# Designing a minibinder against CmtR

CmtR is a bacterial transcriptional regulator of the helix-turn-helix family. The site considered here is a mostly helical surface with neighbouring strands and a loop, and the binder is a 90-residue minibinder.

Target sequence: MAERTREQVDNRARHPRIAAPHVRSSDSTSDVPSEILARFLHALADPTRLRILEHLSRDGELHVSALVERLGQPQGRVSAHLSCLRTCGFVRVRQDGKFRYYALADHRIPALLALARELARPNAAAIASCIIATRHDPPEET

Starting binder: SEAEEQEIRDIRAILEGLRSGDPHPFFIAFFDALPSNSVSEDTLAERLSRSPNLRRYREVFKEIEQDFGEEDADILERARRIFEEARRRQ

At the start, binder helix 2 lies against target Arg77, Ala80, His81, Cys84 and Thr87. Helix 4 and the following loop meet target Gln75, Gly76, Ser79, Ser83, Arg86 and Tyr102. All structures and binding outcomes here are computed, not measured. Each design makes substitutions in the best design so far and is compared with it.

## Design 1: His24Trp + Asp32Tyr

What do larger aromatics do on helix 2?

Result: Computed binding stays about level, and neither substitution is kept. Trp24 adds packing on target Ser83 but loses histidine's hydrogen bond to Thr87. Tyr32 packs on target Arg77 in place of a salt bridge. Gains and losses may cancel as the pose shifts.

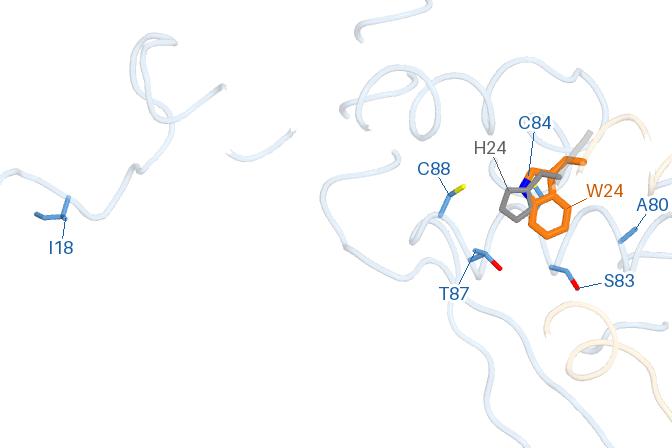
His24Trp near target Ser83, Cys84 and Thr87, with the old side chain gray, the new one orange and target residues blue. These views use one predicted model apiece and draw its polar contacts as dashes; the text follows the consensus of the predictions, so the two can differ.

## Design 2: Ile28Val + Phe31Tyr + Arg78Lys

How do three conservative substitutions fare together?

Result: Computed binding rises sharply, and all three carry forward. In a shifted pose, Val28 trades target Ala80 for Arg77 while keeping His81, and Tyr31 moves from Ala80 to Gly76 and Arg77. Binder position 78 has no steady contact before or after. The repositioning may help, but no single substitution can be credited.

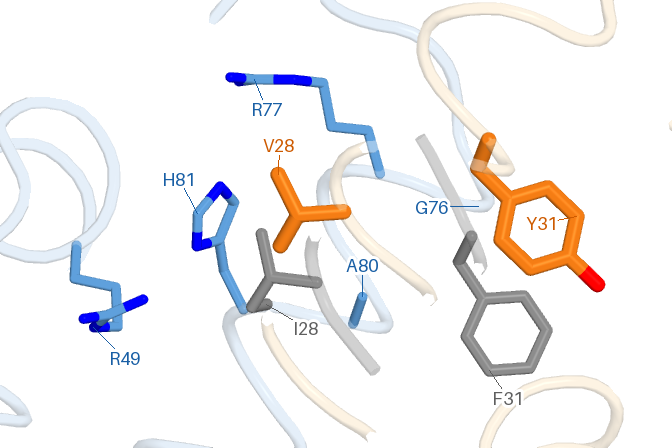
Ile28Val and Phe31Tyr beside target Gly76, Arg77, Ala80 and His81.

## Design 3: His24Phe + Pro25Glu

What follows from a nonpolar ring with an acidic neighbour?

Result: Computed binding goes up, so both are kept. Phe24 covers target Ser83, Cys84 and Thr87 as histidine did, without its hydrogen bond to Ser83. Glu25 only grazes target His42. A hydrophobic ring may suit this patch, though removing proline could also matter.

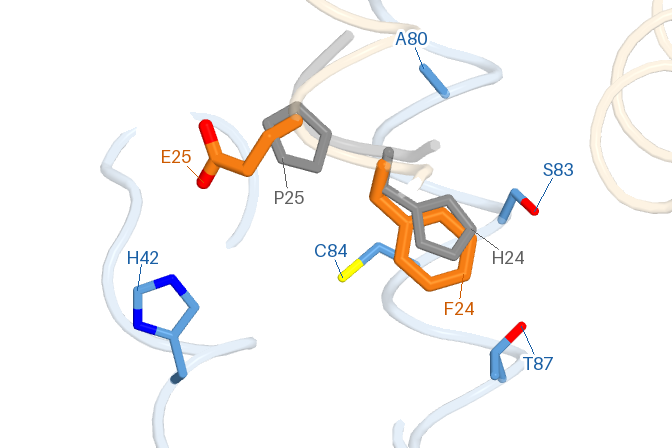
His24Phe and Pro25Glu with target His42, Ser83, Cys84 and Thr87.

## Design 4: Phe24Asp

Can a small acid replace the ring?

Result: Computed binding drops steeply, and Phe24 stays. The pose shifts, and Asp24 touches only target Cys84, losing Ser83 and Thr87. It probably covers too little surface and brings a charge with no partner.

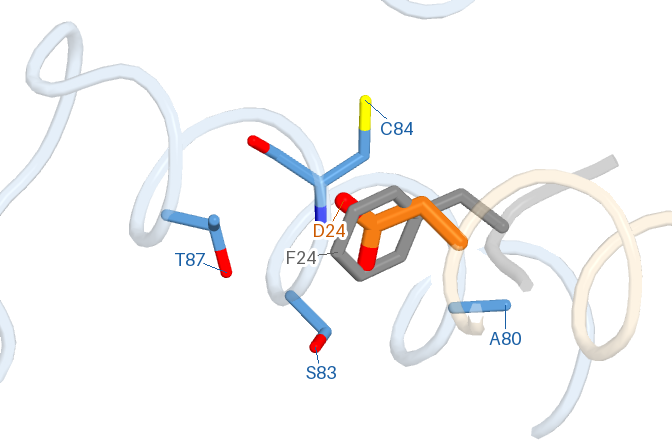
Phe24Asp facing target Ser83, Cys84 and Thr87.

## Design 5: Pro35Asp

What does an acid do farther along helix 2?

Result: Computed binding goes far down, and the substitution is set aside. Asp35 reaches target Pro74, whereas the binder's proline had no steady contact. However, the pose shifts: binder Phe24 leaves target Ser83, and binder Ile64 moves from Ser79 and Ala80 to Ser83. That rearrangement may outweigh the new contact.

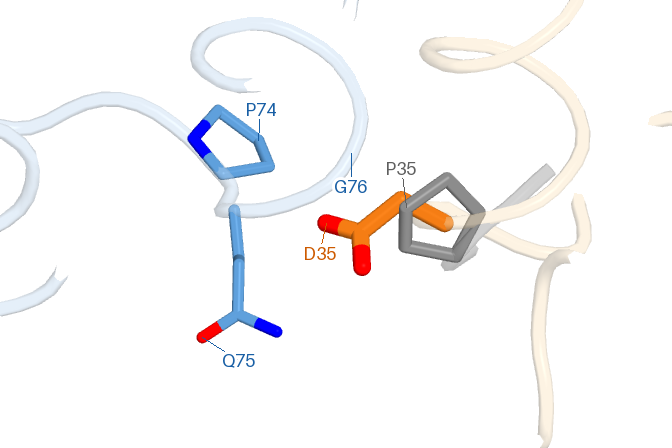
Pro35Asp near target Pro74, with the old binder laid onto the new pose.

## Design 6: Tyr31Phe

Does the ring's hydroxyl matter?

Result: Without it, computed binding goes up, and Phe31 is adopted. Both rings pack on target Gly76, so the contacts do not explain the gain. Glycine leaves room for a flat ring, and an unpaired hydroxyl may be costly to bury there.

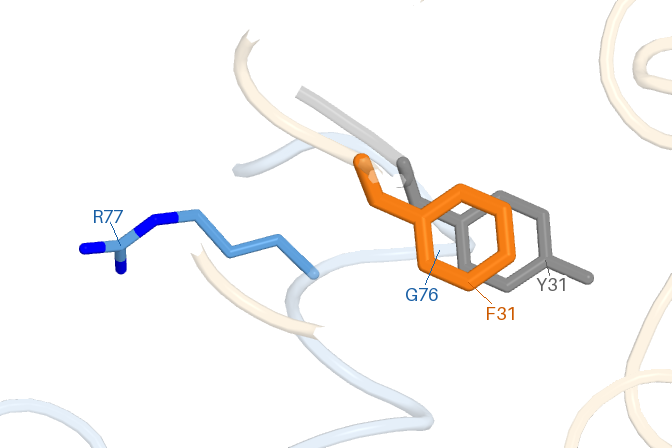
Tyr31Phe against target Gly76 and Arg77.

## Design 7: Arg12Trp + Glu16Tyr + Ile64Gln

How do aromatics on helix 1 combine with an amide on helix 4?

Result: Computed binding falls heavily, and none is kept. Trp12 gains packing on target Pro138 and Pro139. Tyr16 exchanges a salt bridge to target Arg135 for packing and a backbone hydrogen bond at His136. Gln64 meets target Ser83 instead of Ser79 and Ala80, while binder Phe31 leaves target Gly76. The new peripheral contacts apparently cannot offset the disturbed centre.

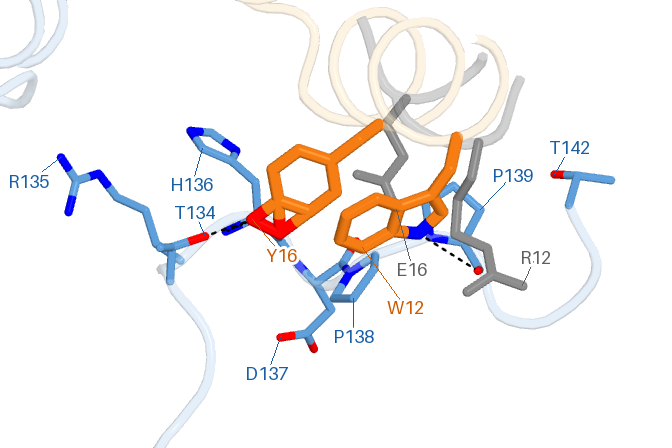
Glu16Tyr and Arg12Trp near target Arg135, His136, Pro138 and Pro139.

## Design 8: Arg12Met + Phe31Leu

What happens with nonaromatic hydrophobes at these positions?

Result: There is a large fall in computed binding, so both are discarded. Position 12 has no steady contact either way, and Leu31 still packs on target Gly76. Branched leucine may fit less closely than a flat ring, but its effect is not isolated.

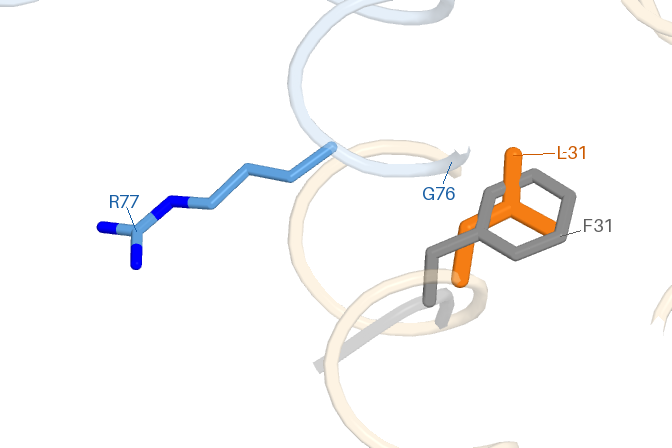
Phe31Leu beside target Gly76 and Arg77.

## Design 9: Val28Ile + Pro35Asp

How does Asp35 behave alongside a larger residue 28?

Result: Computed binding goes up, and the pair carries forward. Ile28 retains valine's packing on target Arg77 and His81, perhaps filling the space better. Asp35 meets target Pro74, and binder Ile64 adds target Ser83. Unlike in design 5, the pose holds. Ile28 and Phe31 both differ from that design, so either could explain why Asp35 is now accommodated.

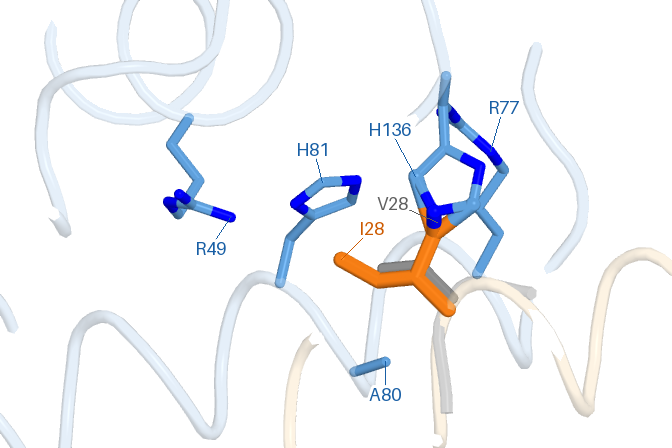
Val28Ile next to target Arg77, Ala80 and His81.

## Design 10: Phe31Leu + Glu63Lys

What does a charge reversal do alongside Leu31?

Result: Computed binding goes down sharply, and neither is retained. Glu63 formed salt bridges with target Arg86 and Arg100 and a hydrogen bond to Ser83. Lys63 only brushes Arg86, plausibly because like charges repel. In the shifted pose, Leu31 also makes little contact with target Gly76.

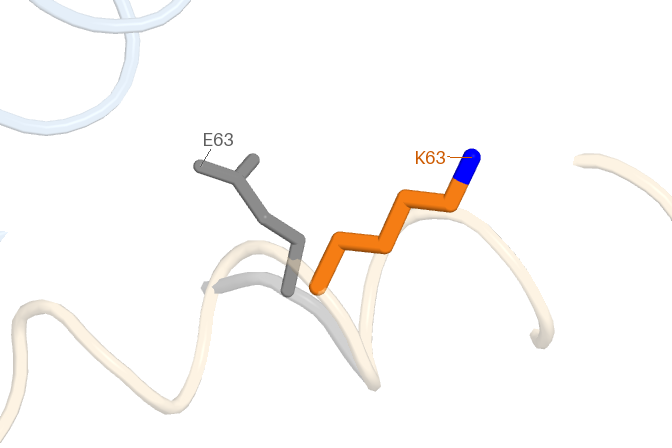
Glu63Lys, with the old binder laid onto the new pose.

## Design 11: Phe31Tyr

What does the hydroxyl do now that Ile28 and Asp35 are present?

Result: Computed binding goes down, so Phe31 remains. Packing on target Gly76 persists, but the outcome agrees with design 6. Tyrosine was therefore probably not the source of the gain in design 2.

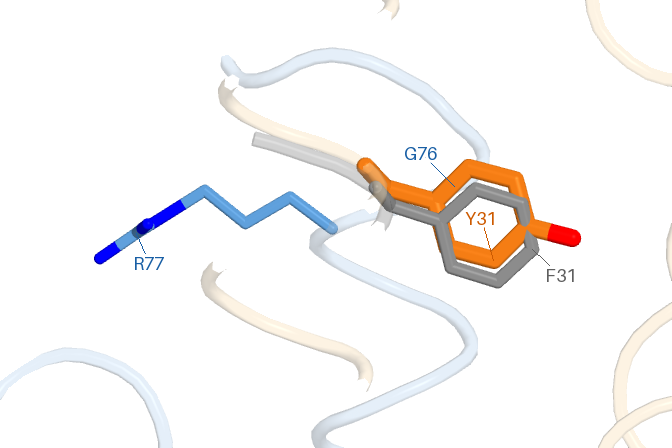
Phe31Tyr against target Gly76 and Arg77.

## Design 12: Asp22Leu + Phe31Val

How do a hydrophobic loop residue and a smaller residue 31 fare?

Result: Computed binding declines, and both are dropped. Leu22 gains packing on target His42, and Val31 still touches Gly76. Yet the pose shifts, separating binder Asp35 from target Pro74 and breaking binder Glu63's hydrogen bond to target Ser83. Valine may be too short to hold the earlier arrangement.

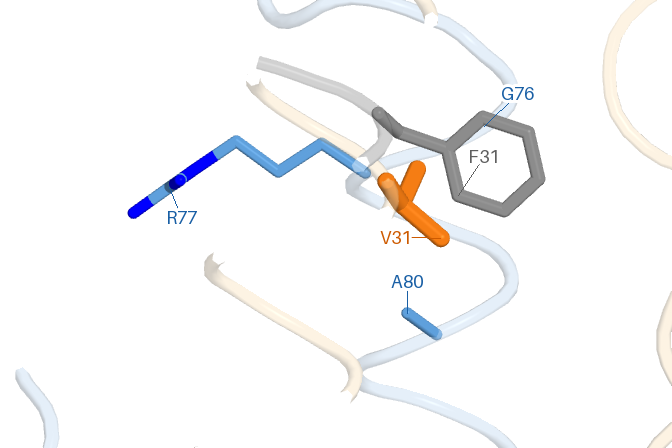
Phe31Val near target Gly76, Arg77 and Ala80.

## Design 13: Glu25Arg + Phe27Ile + Glu63Gln

What happens when two acids and a ring are replaced?

Result: Computed binding plunges, leaving the best design so far unchanged. Arg25 only skims target His42, and position 27 remains marginal to target Ala80. In the shifted pose, Gln63 has a backbone hydrogen bond with target Arg86 but no salt bridges. The lost charge is a likely, though unisolated, cause.

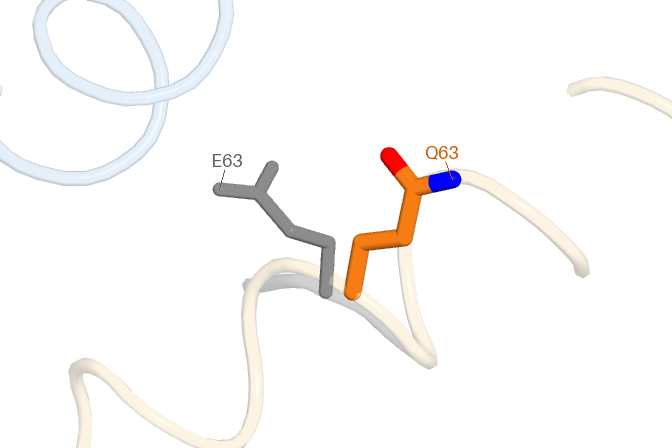
Glu63Gln, with the old binder laid onto the new pose.

## Design 14: Arg56Glu + Gln66Glu

What does more negative charge on helix 4 do?

Result: Computed binding hardly moves, and the pair is not adopted. Position 56 has no steady contact in either form. Glu66 packs on target Arg100 but loses glutamine's hydrogen bond and forms no salt bridge, suggesting that a nearby opposite charge is not enough.

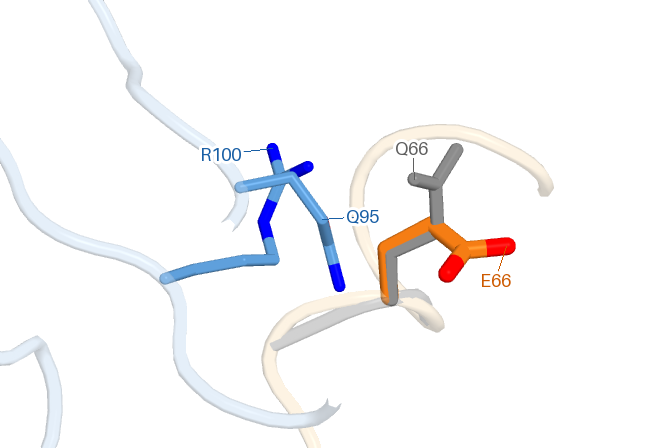
Gln66Glu beside target Gln95 and Arg100.

## Design 15: Asp32Leu + Glu63Gln + Phe68Leu

Can these three interface positions change together?

Result: Computed binding falls far, and all are rejected. The complex cannot be modelled reliably, so the new contacts are unknown. The substitutions remove the acids that paired with target Arg77, Arg86 and Arg100, and the ring that lay on Gln75 and Gly76. Any of these losses could contribute.

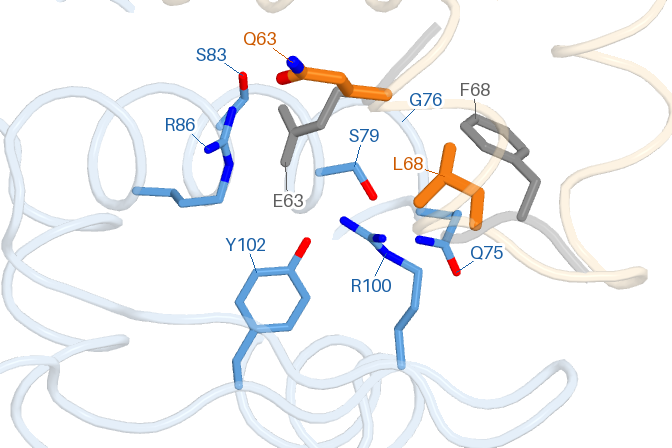
Glu63Gln and Phe68Leu laid onto the earlier pose, near target Gln75, Gly76, Arg86 and Arg100.

## Design 16: Phe31Ser + Asp72His

What follows from serine on helix 2 and histidine in the loop?

Result: Computed binding goes down steeply, and neither is kept. The binder's placement is uncertain. Previously, Phe31 packed on target Gly76 and Asp72 on Gln75. Losing the ring fits the earlier pattern, but His72 may share responsibility.

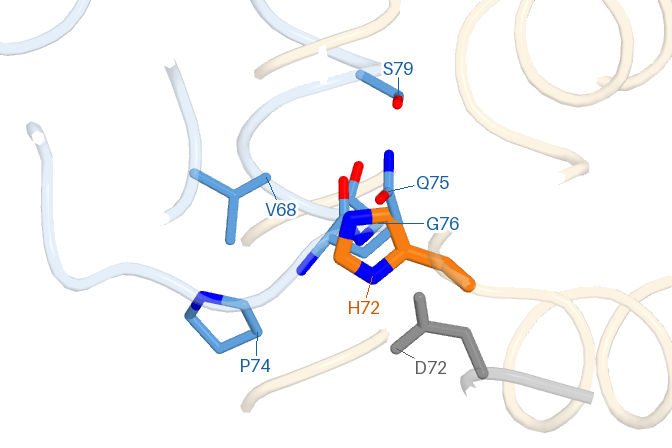
Asp72His laid onto the earlier pose, near target Pro74, Gln75 and Gly76.

## The final design

Design 9 is best overall, with a confidently modelled interface and computed binding far above the start. Its net substitutions are His24Phe + Pro25Glu + Pro35Asp + Arg78Lys.

Final binder: SEAEEQEIRDIRAILEGLRSGDPFEFFIAFFDALDSNSVSEDTLAERLSRSPNLRRYREVFKEIEQDFGEEDADILEKARRIFEEARRRQ

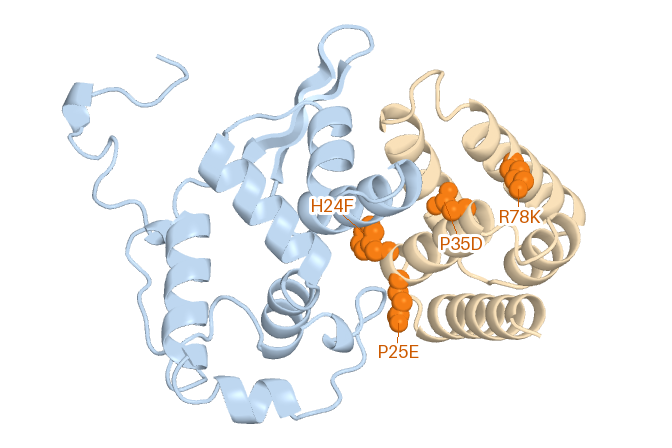
The final complex, with the target pale blue, the binder pale orange and side chains that differ from the start as orange spheres.

## What CmtR wants from a binder

The predictions favor hydrophobic packing along the target's helical face. Binder Phe24 covers target Ser83, Cys84 and Thr87, and binder Phe31 lies on target Gly76. Binder Ile28 meets target Arg77 and His81, binder Ile64 meets target Ser79, Ala80 and Ser83, and binder Phe68 meets target Gln75 and Gly76.

Around this packing, they favor acids that reach the target's arginines: binder Asp32 to Arg77, Glu63 to Arg86 and Arg100, and Asp67 to Arg100. Asp67, which also hydrogen-bonds to target Ser79 and Tyr102, is never varied.

They argue against aspartate at binder position 24 and tyrosine at 31. Smaller residues at 31 and loss of the acid at 63 also accompany lower computed binding, though always with other substitutions. Asp35 depends on its surroundings, and new edge contacts appear to be worth little when the central packing shifts.